User: The most distinctive residue of this site is a tyrosine on a helix of the target, with glutamates and an asparagine close by. The target is the C-terminal part of the TonB protein from Profundicola chukchiensis, possibly one domain of it, and the binder is a nanobody. Here are the starting sequences.
Target: MKKFLCLFLISCSIFSMAQVSSKSEDTAPHSVAKKALKPVMKIDFEKEVYFPNQITKMALFPSCTATETLREGFECFNYEMQNLIAEAKEELNFKSTSAEETDITMEYTIKRDGTIENLMVRSGDEAYHKEALRIMQKVVSDINEADEKLTPPMIKNREVNMFMRTVIRL
Starting nanobody: QVQLQESGGGLVQAGGSLRLSCAGSGRSISTYNMAWFRQAPGKEREFVSSIYSATGVPVYRDSVKGRFTIARDNAANAVYLQMNSLKPEDTAVYYCAAHKSGRPYAYWGQGTQVTVSS

This is the structural model for those sequences.
């Protein structure tokens, strides 16, 4: 039986981010000094971009009203995102090849100001990269131009920037 | 302008079933994401179920999965909530709501009372 990948993709994205994150720490394996004399790196939370496993509250579309847990927040976000993708496909007159679908993984940054930037293709069949970008750029433009922006992702009570991945099935 | 009206509420014994209807008027609801919310006395309104306008994919809060089924009928300009295996904790006023993707819920019905007795 064909499963709805919307929730699975959302869950997989969450779990993938928890592991596939190529941690932005650039010194991890070879930085072993037990008692380092170097000063502690100052983190600029306004510019730093976090992985989803580091946040405590997910970014929310204005319609996401039943999000008491982090998991519910990711589910609602991905629900709205997949619907926006479907609408963009219709508006752009996308025509897929008949029975075979392919997954394109998109990566982007959800910003602390409630906008999305840094959209790129992370993986998938190169033949579909341009179309995936066209669809996702339409979605990102609609989000960024809406009167009400996303509630940004948070660590505790601090608004942060966050990496996000979304799968488009083409 | 879309107007929404719920119906089908009532009193039912625990374990029973009800089917709620949400009739749209003024405009077609076919391009709206439709949802059911509920509010028990003294509690905040909570999400129950939704159905995508573009894909028809339903979503359910965990406590109603397997018991409730949402369905859309665009020809009737309506959305339904089939509620089976009802429990006393399902007692609430049930609201139908509509929104466009990524936007706040713009249209709400007046609600229908569901009361589940033990």
């Amino acid at each position: 039986m064909k499963k709805f990948l919307c929730l699975f993709l959302i869950s997989c994205s969450i779990f993938s981010m928890a592991q596939v994150s190529s941690k932005s720490e650039d010194t991890a394996p070879h930085s072993v000094a037990k008692k380092a004399l170097k000063p502690v790196m100052k983190i600029d939370f306004e510019k730093e971009v976090y992985f989803p496993n580091q946040i405590t509250k997910m970014a929310l579309f204005p319609s996401c009203t039943a999000t008491e847990t982090l998991r519910e927040g990711f589910e609602c976000f991905n629900y709205e995102m997949q619907n926006l993708i479907a609408e963009a496909k219709e508006e752009l007159n996308f025509k897929s090849t008949s029975a075979e679908e392919t997954d394109i993984t998109m990566e982007y940054t959800i910003k602390r100001d409630g906008t999305i930037e840094n959209l790129m293709v992370r993986s998938g069949d190169e033949a579909y990269h341009k179309e995936a970008l066209r669809i996702m750029q339409k979605v990102v433009s609609d989000i960024n131009e809406a009167d009400e922006k996303l509630t940004p992702p948070m660590i505790k009570n601090r608004e942060v920037n966050m990496f996000m991945r979304t799968v488009i099935r083409l | 302008q879309v107007q929404l009206q719920e119906s089908g509420g009532g009193l039912v014994q625990a374990g029973g079933s009800l089917r709620l209807s949400c009739a749209g008027s003024g405009r077609s609801i076919s391009t709206y994401n439709m949802a059911w919310f509920r509010q028990a006395p003294g509690k905040e309104r909570e999400f129950v179920s939704s159905i995508y306008s573009a894909t028809g994919v339903p979503v359910y809060r965990d406590s109603v999965k397997g018991r409730f089924t949402i369905a859309r009928d665009n020809a009737a300009n309506a959305v339904y909530l089939q509620m089976n295996s009802l429990k006393p904790e399902d007692t609430a006023v049930y609201y139908c709501a509509a929104h466009k993707s990524g936007r706040p819920y713009a249209y709400w019905g007046q609600g229908t009372q569901v009361t589940v007795s033990s």
How does the binder meet that tyrosine?

Advisor: Numbering runs sequentially along each chain, so the tyrosine is the target's Tyr79. Three residues around the nanobody's second binding loop, CDR2, reach it: Tyr52 and Val59 pack against it, and Ser50 hydrogen-bonds to it. CDR3 covers the neighbouring ground. There Ser101 meets the target's Asn83, Leu84 and Glu87, Pro104 rests on Pro62 and Glu148, and Tyr105 lies on Ser63. In the framework, Asp62 forms a salt bridge with the target's Arg71. All of this, poses and outcomes alike, is computed; nothing here has been measured in an assay.

User: Take CDR3 first, with p.Gly102Phe. Gly102 has no side chain, and its backbone hydrogen-bonds to the target's Glu80. What does a large aromatic ring do there?

Advisor: The variant is far inferior by the score, so the starting design remains the reference. The model gives no pose for Phe102 that can be trusted, so its contacts can't be read. A likely reason is bulk: the ring needs room at a spot where glycine needs none.

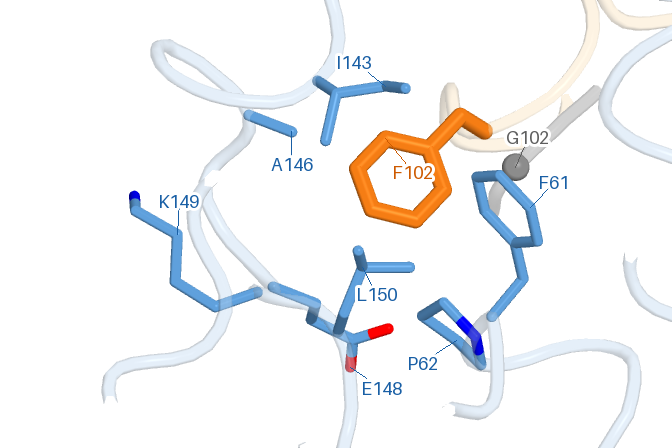
Close-up of p.Gly102Phe, with the old side chain in gray, the new one in orange and target residues, including Phe61, Pro62 and Glu148, in blue. Dashes in these pictures mark polar contacts in a single prediction; the text goes by what most predictions agree on, which may be fewer bonds.

User: Next is p.Asn33Pro, in CDR1. Asn33 only grazes the target's Glu80 and Asn83. Does a weak contact mean a tolerant position?

Advisor: Not for this swap: the modelled interface deteriorates sharply, and the reference is unchanged. Pro33 has no reliable placement. Proline stiffens the backbone and lacks asparagine's polar side chain, and either could plausibly hurt.

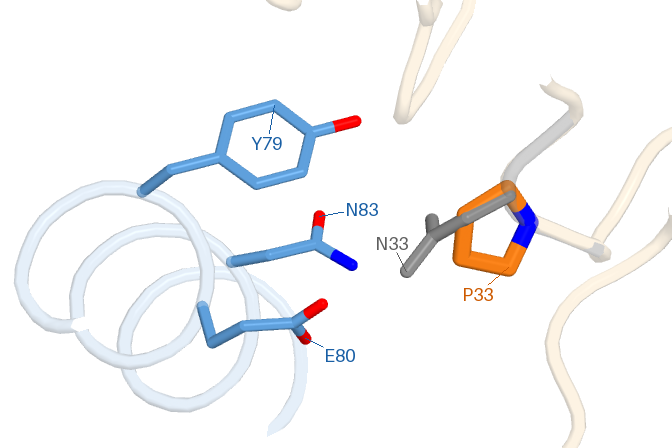
Close-up of p.Asn33Pro, laid onto the earlier design's pose, with the target's Tyr79, Glu80 and Asn83.

User: And p.Asn33Met, at the same position? Methionine is flexible, so the stiffness goes away, but the side chain is still not polar.

Advisor: A large predicted loss again, and the swap is not kept. Met33 can't be placed with confidence either. The probable cause is the missing polarity, since the target residues nearby, Glu80 and Asn83, are both polar.

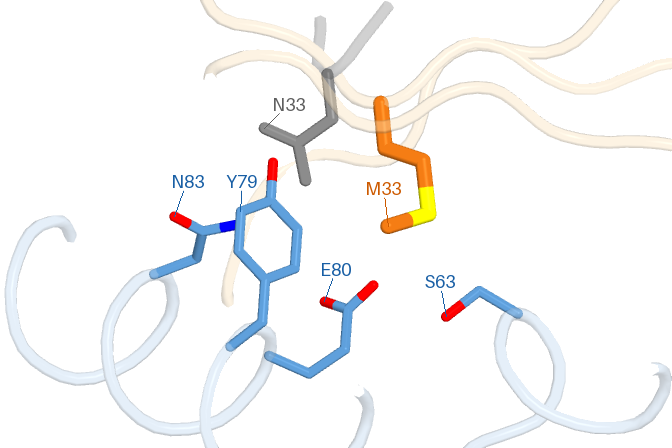
Close-up of p.Asn33Met, with the target's Ser63, Tyr79, Glu80 and Asn83.

User: Back to Tyr79, then. Val59, at the end of CDR2, packs on that ring. What about p.Val59Glu?

Advisor: This variant is inferior by the score, plainly though not drastically, and the reference stands. The pose of Glu59 is too uncertain to interpret. One inference is that a charged side chain poorly replaces an apolar one resting on an aromatic ring.

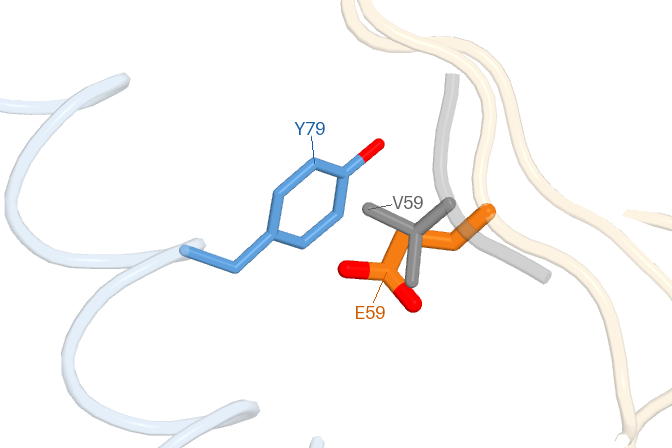
Close-up of p.Val59Glu, with the target's Tyr79.

User: Now p.Pro58Gly, one position earlier in CDR2. Pro58 makes no steady contact with the target, so can changing it matter?

Advisor: It matters a great deal: the variant is far superior by the score and becomes the new reference. Gly58 touches nothing steadily either, but its neighbours shift. Tyr52 now also packs on the target's Glu80, and the backbones of Ala54 and Thr55 hydrogen-bond to Asn83, while Ser101 loses its hydrogen bond to Glu87. Perhaps the loop settles better without proline's rigidity.

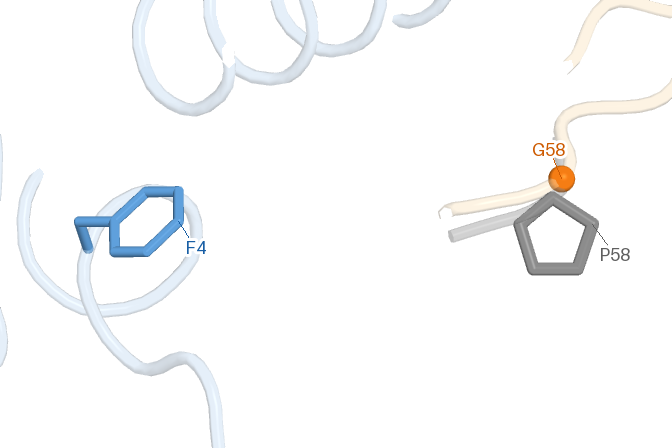
Close-up of p.Pro58Gly, with the target's Phe4.

User: In this new reference, Asn33 hydrogen-bonds to the target's Asn83. How does p.Asn33Ser do, with a shorter side chain that is still polar?

Advisor: It comes out level with the reference by the score, so it is not carried forward. Ser33 merely grazes Asn83, and Tyr52 loses its hydrogen bond to Glu80, but Ser101 regains one to Glu87. Those changes may roughly cancel out.

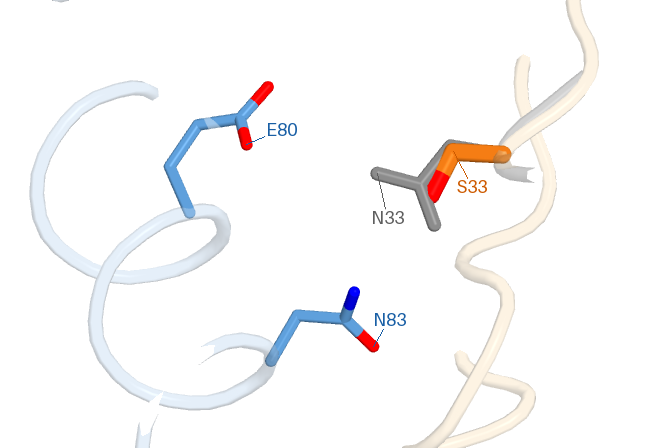
Close-up of p.Asn33Ser, with the target's Glu80 and Asn83.

User: Tyr52, in CDR2, packs on the target's Tyr79, Glu80 and Asn83 and hydrogen-bonds to Glu80. With p.Tyr52Arg, a positive charge would sit near that glutamate. Is that a good trade?

Advisor: Not according to the model, which predicts a large loss; Tyr52 stays. No dependable pose emerges for Arg52. A fair inference is that any attraction to Glu80 doesn't make up for the lost aromatic ring, which covers three target residues at once.

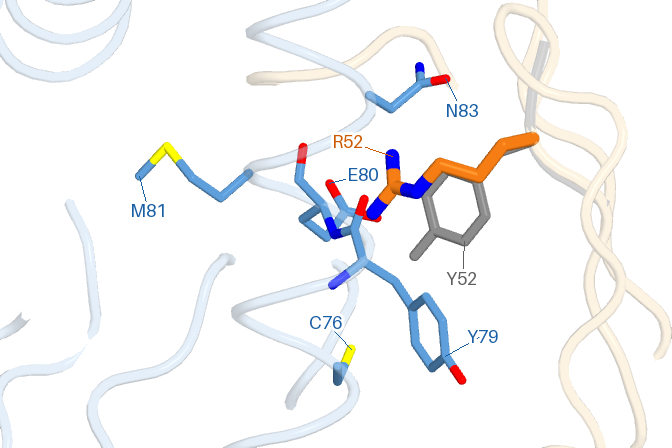
Close-up of p.Tyr52Arg, laid onto the earlier design's pose, with the target's Tyr79, Glu80 and Asn83 among the residues drawn.

User: Does p.Asn33Pro deserve a second look, now that position 58 is glycine and Asn33 has its hydrogen bond to the target's Asn83?

Advisor: The changed background doesn't rescue it. The modelled interface again deteriorates badly, and the reference holds. Pro33 still lacks a credible pose. Proline's side chain cannot form the hydrogen bond that asparagine makes, which probably contributes.

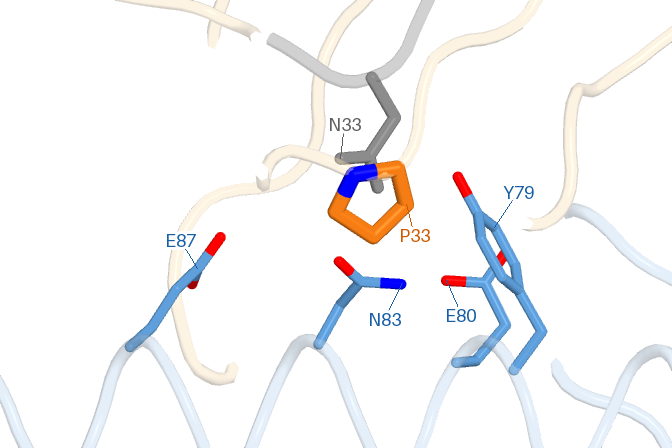
Close-up of p.Asn33Pro in the newer background, with the target's Tyr79, Glu80, Asn83 and Glu87.

User: On to the far end of CDR3. Pro104 packs on the target's Pro62 and Glu148. What happens with p.Pro104Leu, which is also apolar?

Advisor: The variant is inferior by the score, by a clear margin, and is dropped. Yet Leu104 still packs on Pro62 and Glu148, and its backbone even gains a hydrogen bond to Glu148. The contacts don't explain this loss.

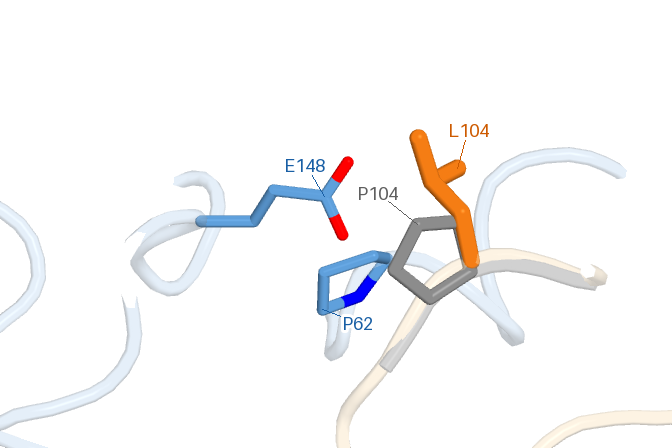
Close-up of p.Pro104Leu, with the target's Pro62 and Glu148.

User: Here two swaps come together: p.Ser53Thr in CDR2 and p.Arg103His in CDR3. Ser53 hydrogen-bonds to the target's Asn83, while Arg103 just brushes Pro62 and Ser63. How does the pair do?

Advisor: A large predicted loss, so neither swap is kept. Both new residues lack a trustworthy pose. Threonine adds bulk beside a hydrogen bond and histidine changes the size and charge at 103, but nothing here separates the two effects.

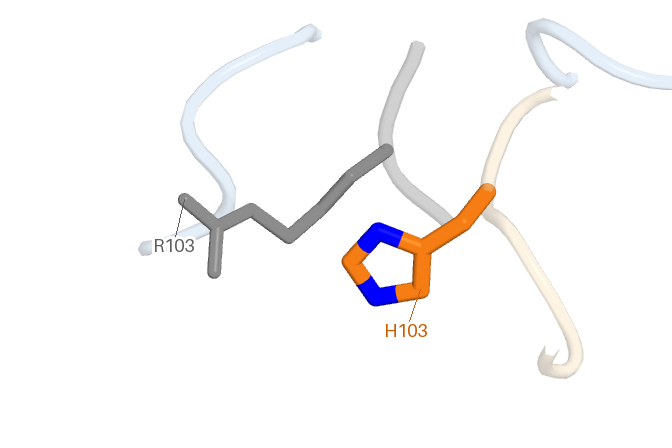
Close-up of p.Arg103His, one of the two swaps, with no target residue near enough to be drawn.

User: Back at Pro104, with its packing on the target's Pro62 and Glu148, what does p.Pro104Ile do? It is apolar too, but branched close to the backbone.

Advisor: It is far inferior by the score, and Pro104 remains. This time the model offers no firm placement, so there are no contacts to compare. Being apolar is evidently not enough here; proline's compact, rigid shape may be part of what counts.

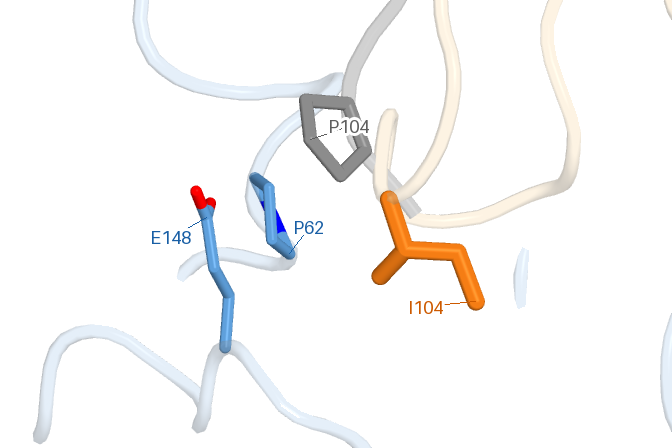
Close-up of p.Pro104Ile, laid onto the earlier design's pose, with the target's Pro62 and Glu148.

User: Thr55, in CDR2, packs on the target's Gln82 and Asn83, and its backbone hydrogen-bonds to Asn83. The swap p.Thr55Ser removes a single methyl group. Is that a small matter?

Advisor: The predicted loss is large, and the reference keeps Thr55. Ser55 retains the backbone hydrogen bond but loses the packing. Elsewhere, Val59 gains contact with the target's Glu75 and Asp62 with Glu72, without rescuing the score. The missing methyl likely accounts for the lost packing, though so big a drop from so small a change is surprising.

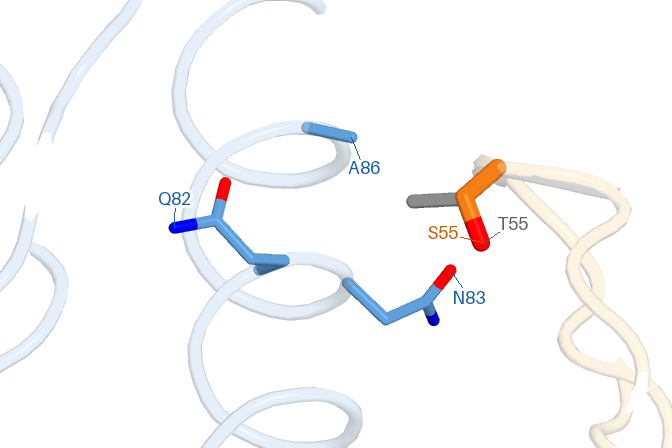
Close-up of p.Thr55Ser, with the target's Gln82, Asn83 and Ala86.

User: Could an aromatic ring cover the target's Pro62 and Glu148 better than Pro104 does? Consider p.Pro104Tyr.

Advisor: The modelled interface deteriorates strongly, and the swap is rejected. Tyr104 has no pose worth reading. Its much larger side chain may simply not fit where proline does.

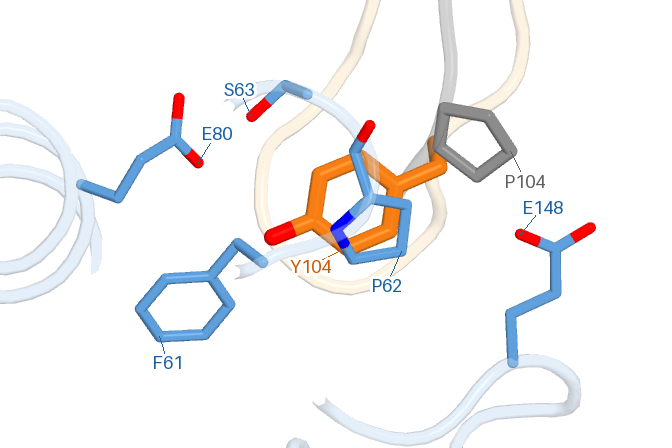
Close-up of p.Pro104Tyr, laid onto the earlier design's pose, with the target's Pro62, Ser63 and Glu148 among the residues drawn.

User: Gly102 still offers its backbone to the target's Glu80. Is p.Gly102Asp, smaller than phenylalanine but charged, any easier to accept?

Advisor: No, it is far inferior by the score, and glycine stays. Asp102 can't be positioned reliably. Like phenylalanine it adds a side chain where there was none, and it also brings a negative charge towards a glutamate, which should be unfavourable.

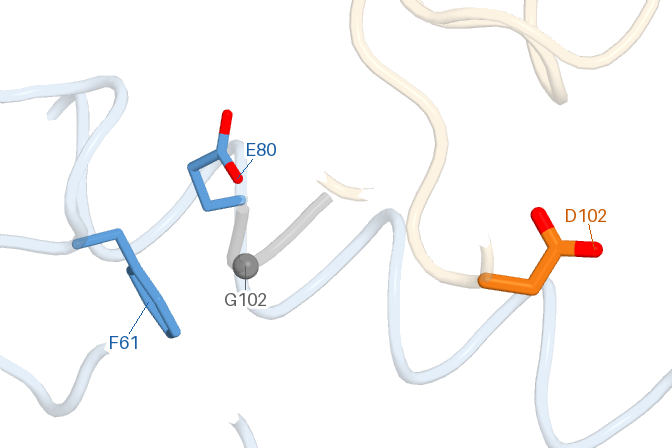
Close-up of p.Gly102Asp, laid onto the earlier design's pose, with the target's Phe61 and Glu80.

User: Another pair covers positions 53 and 103: p.Ser53Asn with p.Arg103Gly. As before, Ser53 hydrogen-bonds to the target's Asn83 and Arg103 hardly meets Pro62 and Ser63. What now?

Advisor: The pair is superior by the score, a clear predicted gain, and both swaps enter the reference. Asn53 hydrogen-bonds to Glu87 as well as Asn83, and Gly103 forms a backbone-to-backbone hydrogen bond with the target's Ser63. Ala54 and Ser101 also pick up contacts with Glu87. Asparagine's longer polar side chain may help it reach both partners, but the gain belongs to the pair, as neither swap is modelled alone.

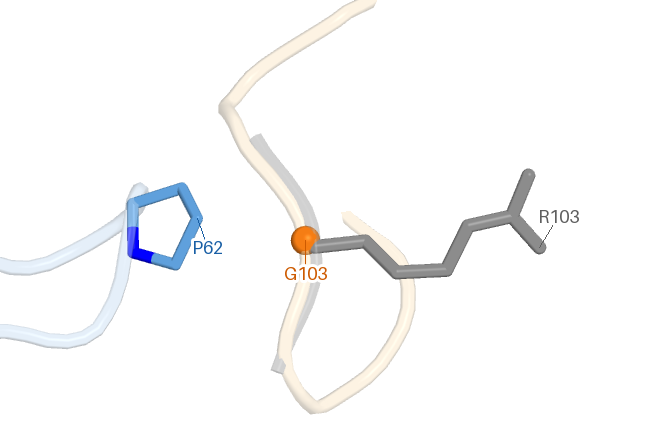
Close-up of p.Arg103Gly, one of the two swaps, with the target's Pro62.

User: Position 58 returns with p.Gly58Leu. Gly58 has no steady contact with the target. Should a large apolar side chain there help or harm?

Advisor: The modelled interface improves clearly, and Leu58 joins the reference. Even so, leucine makes no steady contact of its own, and Ala54 loses its packing on the target's Glu87. The listed contacts offer no reason for the gain.

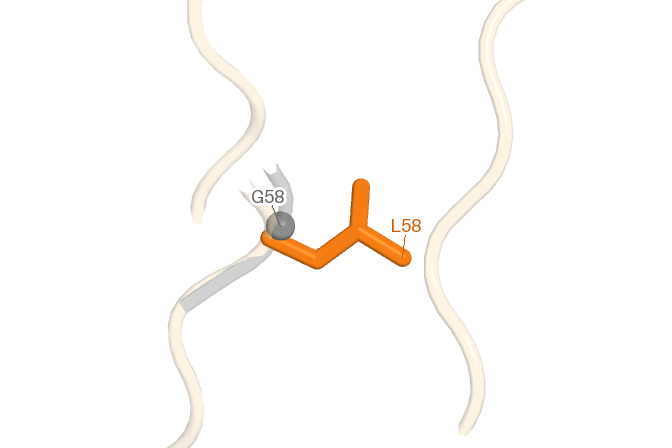
Close-up of p.Gly58Leu, with no target residue near enough to be drawn.

User: One more aromatic for the patch formed by the target's Pro62 and Glu148, where Pro104 packs: what about p.Pro104Trp?

Advisor: A large predicted loss, and proline is kept. Trp104 gets no convincing pose. As with tyrosine, sheer size is the likeliest problem.

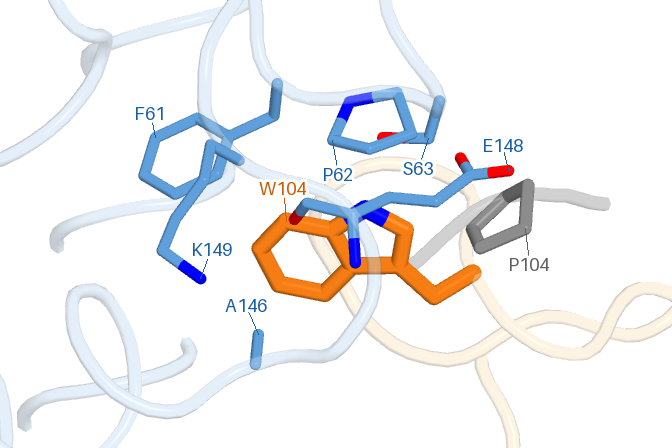
Close-up of p.Pro104Trp, laid onto the earlier design's pose, with the target's Pro62, Ser63 and Glu148 among the residues drawn.

User: Then a double variant in CDR3: p.Gly103Arg, which restores the original arginine, with p.Tyr105Lys. Gly103 shares a backbone-to-backbone hydrogen bond with the target's Ser63, and Tyr105 packs on that same serine. What is the effect?

Advisor: The variant is far inferior by the score, so both swaps are discarded. Neither new residue has a pose solid enough to interpret. Lysine gives up an aromatic ring and arginine adds bulk at the glycine, but the two changes can't be told apart.

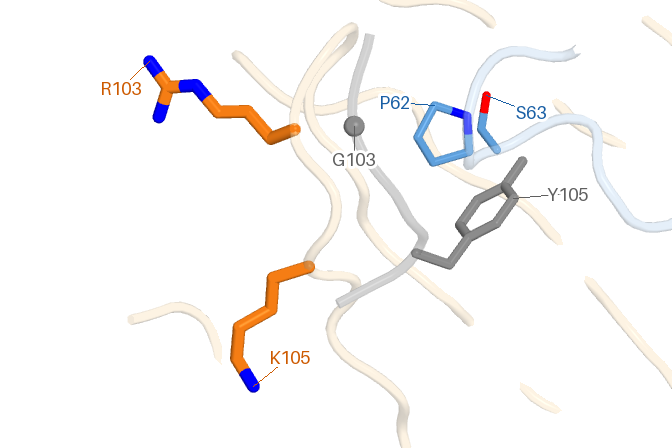
Close-up of p.Gly103Arg with p.Tyr105Lys, laid onto the earlier design's pose, with the target's Pro62 and Ser63.

User: Which sequence is the best, then, and how does it differ from the start?

Advisor: The best is the current reference, which carries p.Ser53Asn, p.Pro58Leu and p.Arg103Gly. It is predicted to be far superior to the starting design, with a confidently modelled interface, though whether it really binds is unknown.
Best design: QVQLQESGGGLVQAGGSLRLSCAGSGRSISTYNMAWFRQAPGKEREFVSSIYNATGVLVYRDSVKGRFTIARDNAANAVYLQMNSLKPEDTAVYYCAAHKSGGPYAYWGQGTQVTVSS

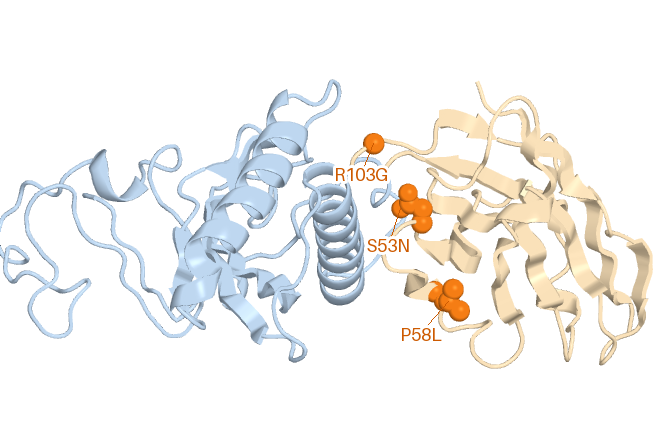
The whole modelled complex, with the target in pale blue, the nanobody in pale orange and the side chains that differ from the start as orange spheres.

User: What does this target want from a binder?

Advisor: The predictions favor an aromatic residue at 52, where tyrosine covers the target's Tyr79, Glu80 and Asn83, and a small apolar one at 59, where valine packs on Tyr79 and glutamate does worse. Around the target's Asn83, they favor short polar side chains: asparagine at 33, with serine about equal and proline or methionine poor, and threonine rather than serine at 55. Asparagine at 53 looks promising, but it was only modelled together with glycine at 103.

In CDR3, the predictions favor glycine at 102, where both side chains tried do badly beside the target's Glu80. They also favor proline at 104 over leucine, isoleucine, tyrosine and tryptophan. Tyrosine at 105 seems worth keeping, though its only replacement came with a second swap. Asp62, paired with the target's Arg71, and His99, which hydrogen-bonds to Glu80 in the best design, are untested.

Position 58 carries a different lesson. Glycine beats proline there and leucine beats glycine, yet none of them touches the target steadily, so a residue outside the contacts can still matter. What to avoid is bulk at 102 and 104, added negative charge near the target's glutamates, and the loss of polar groups facing Asn83.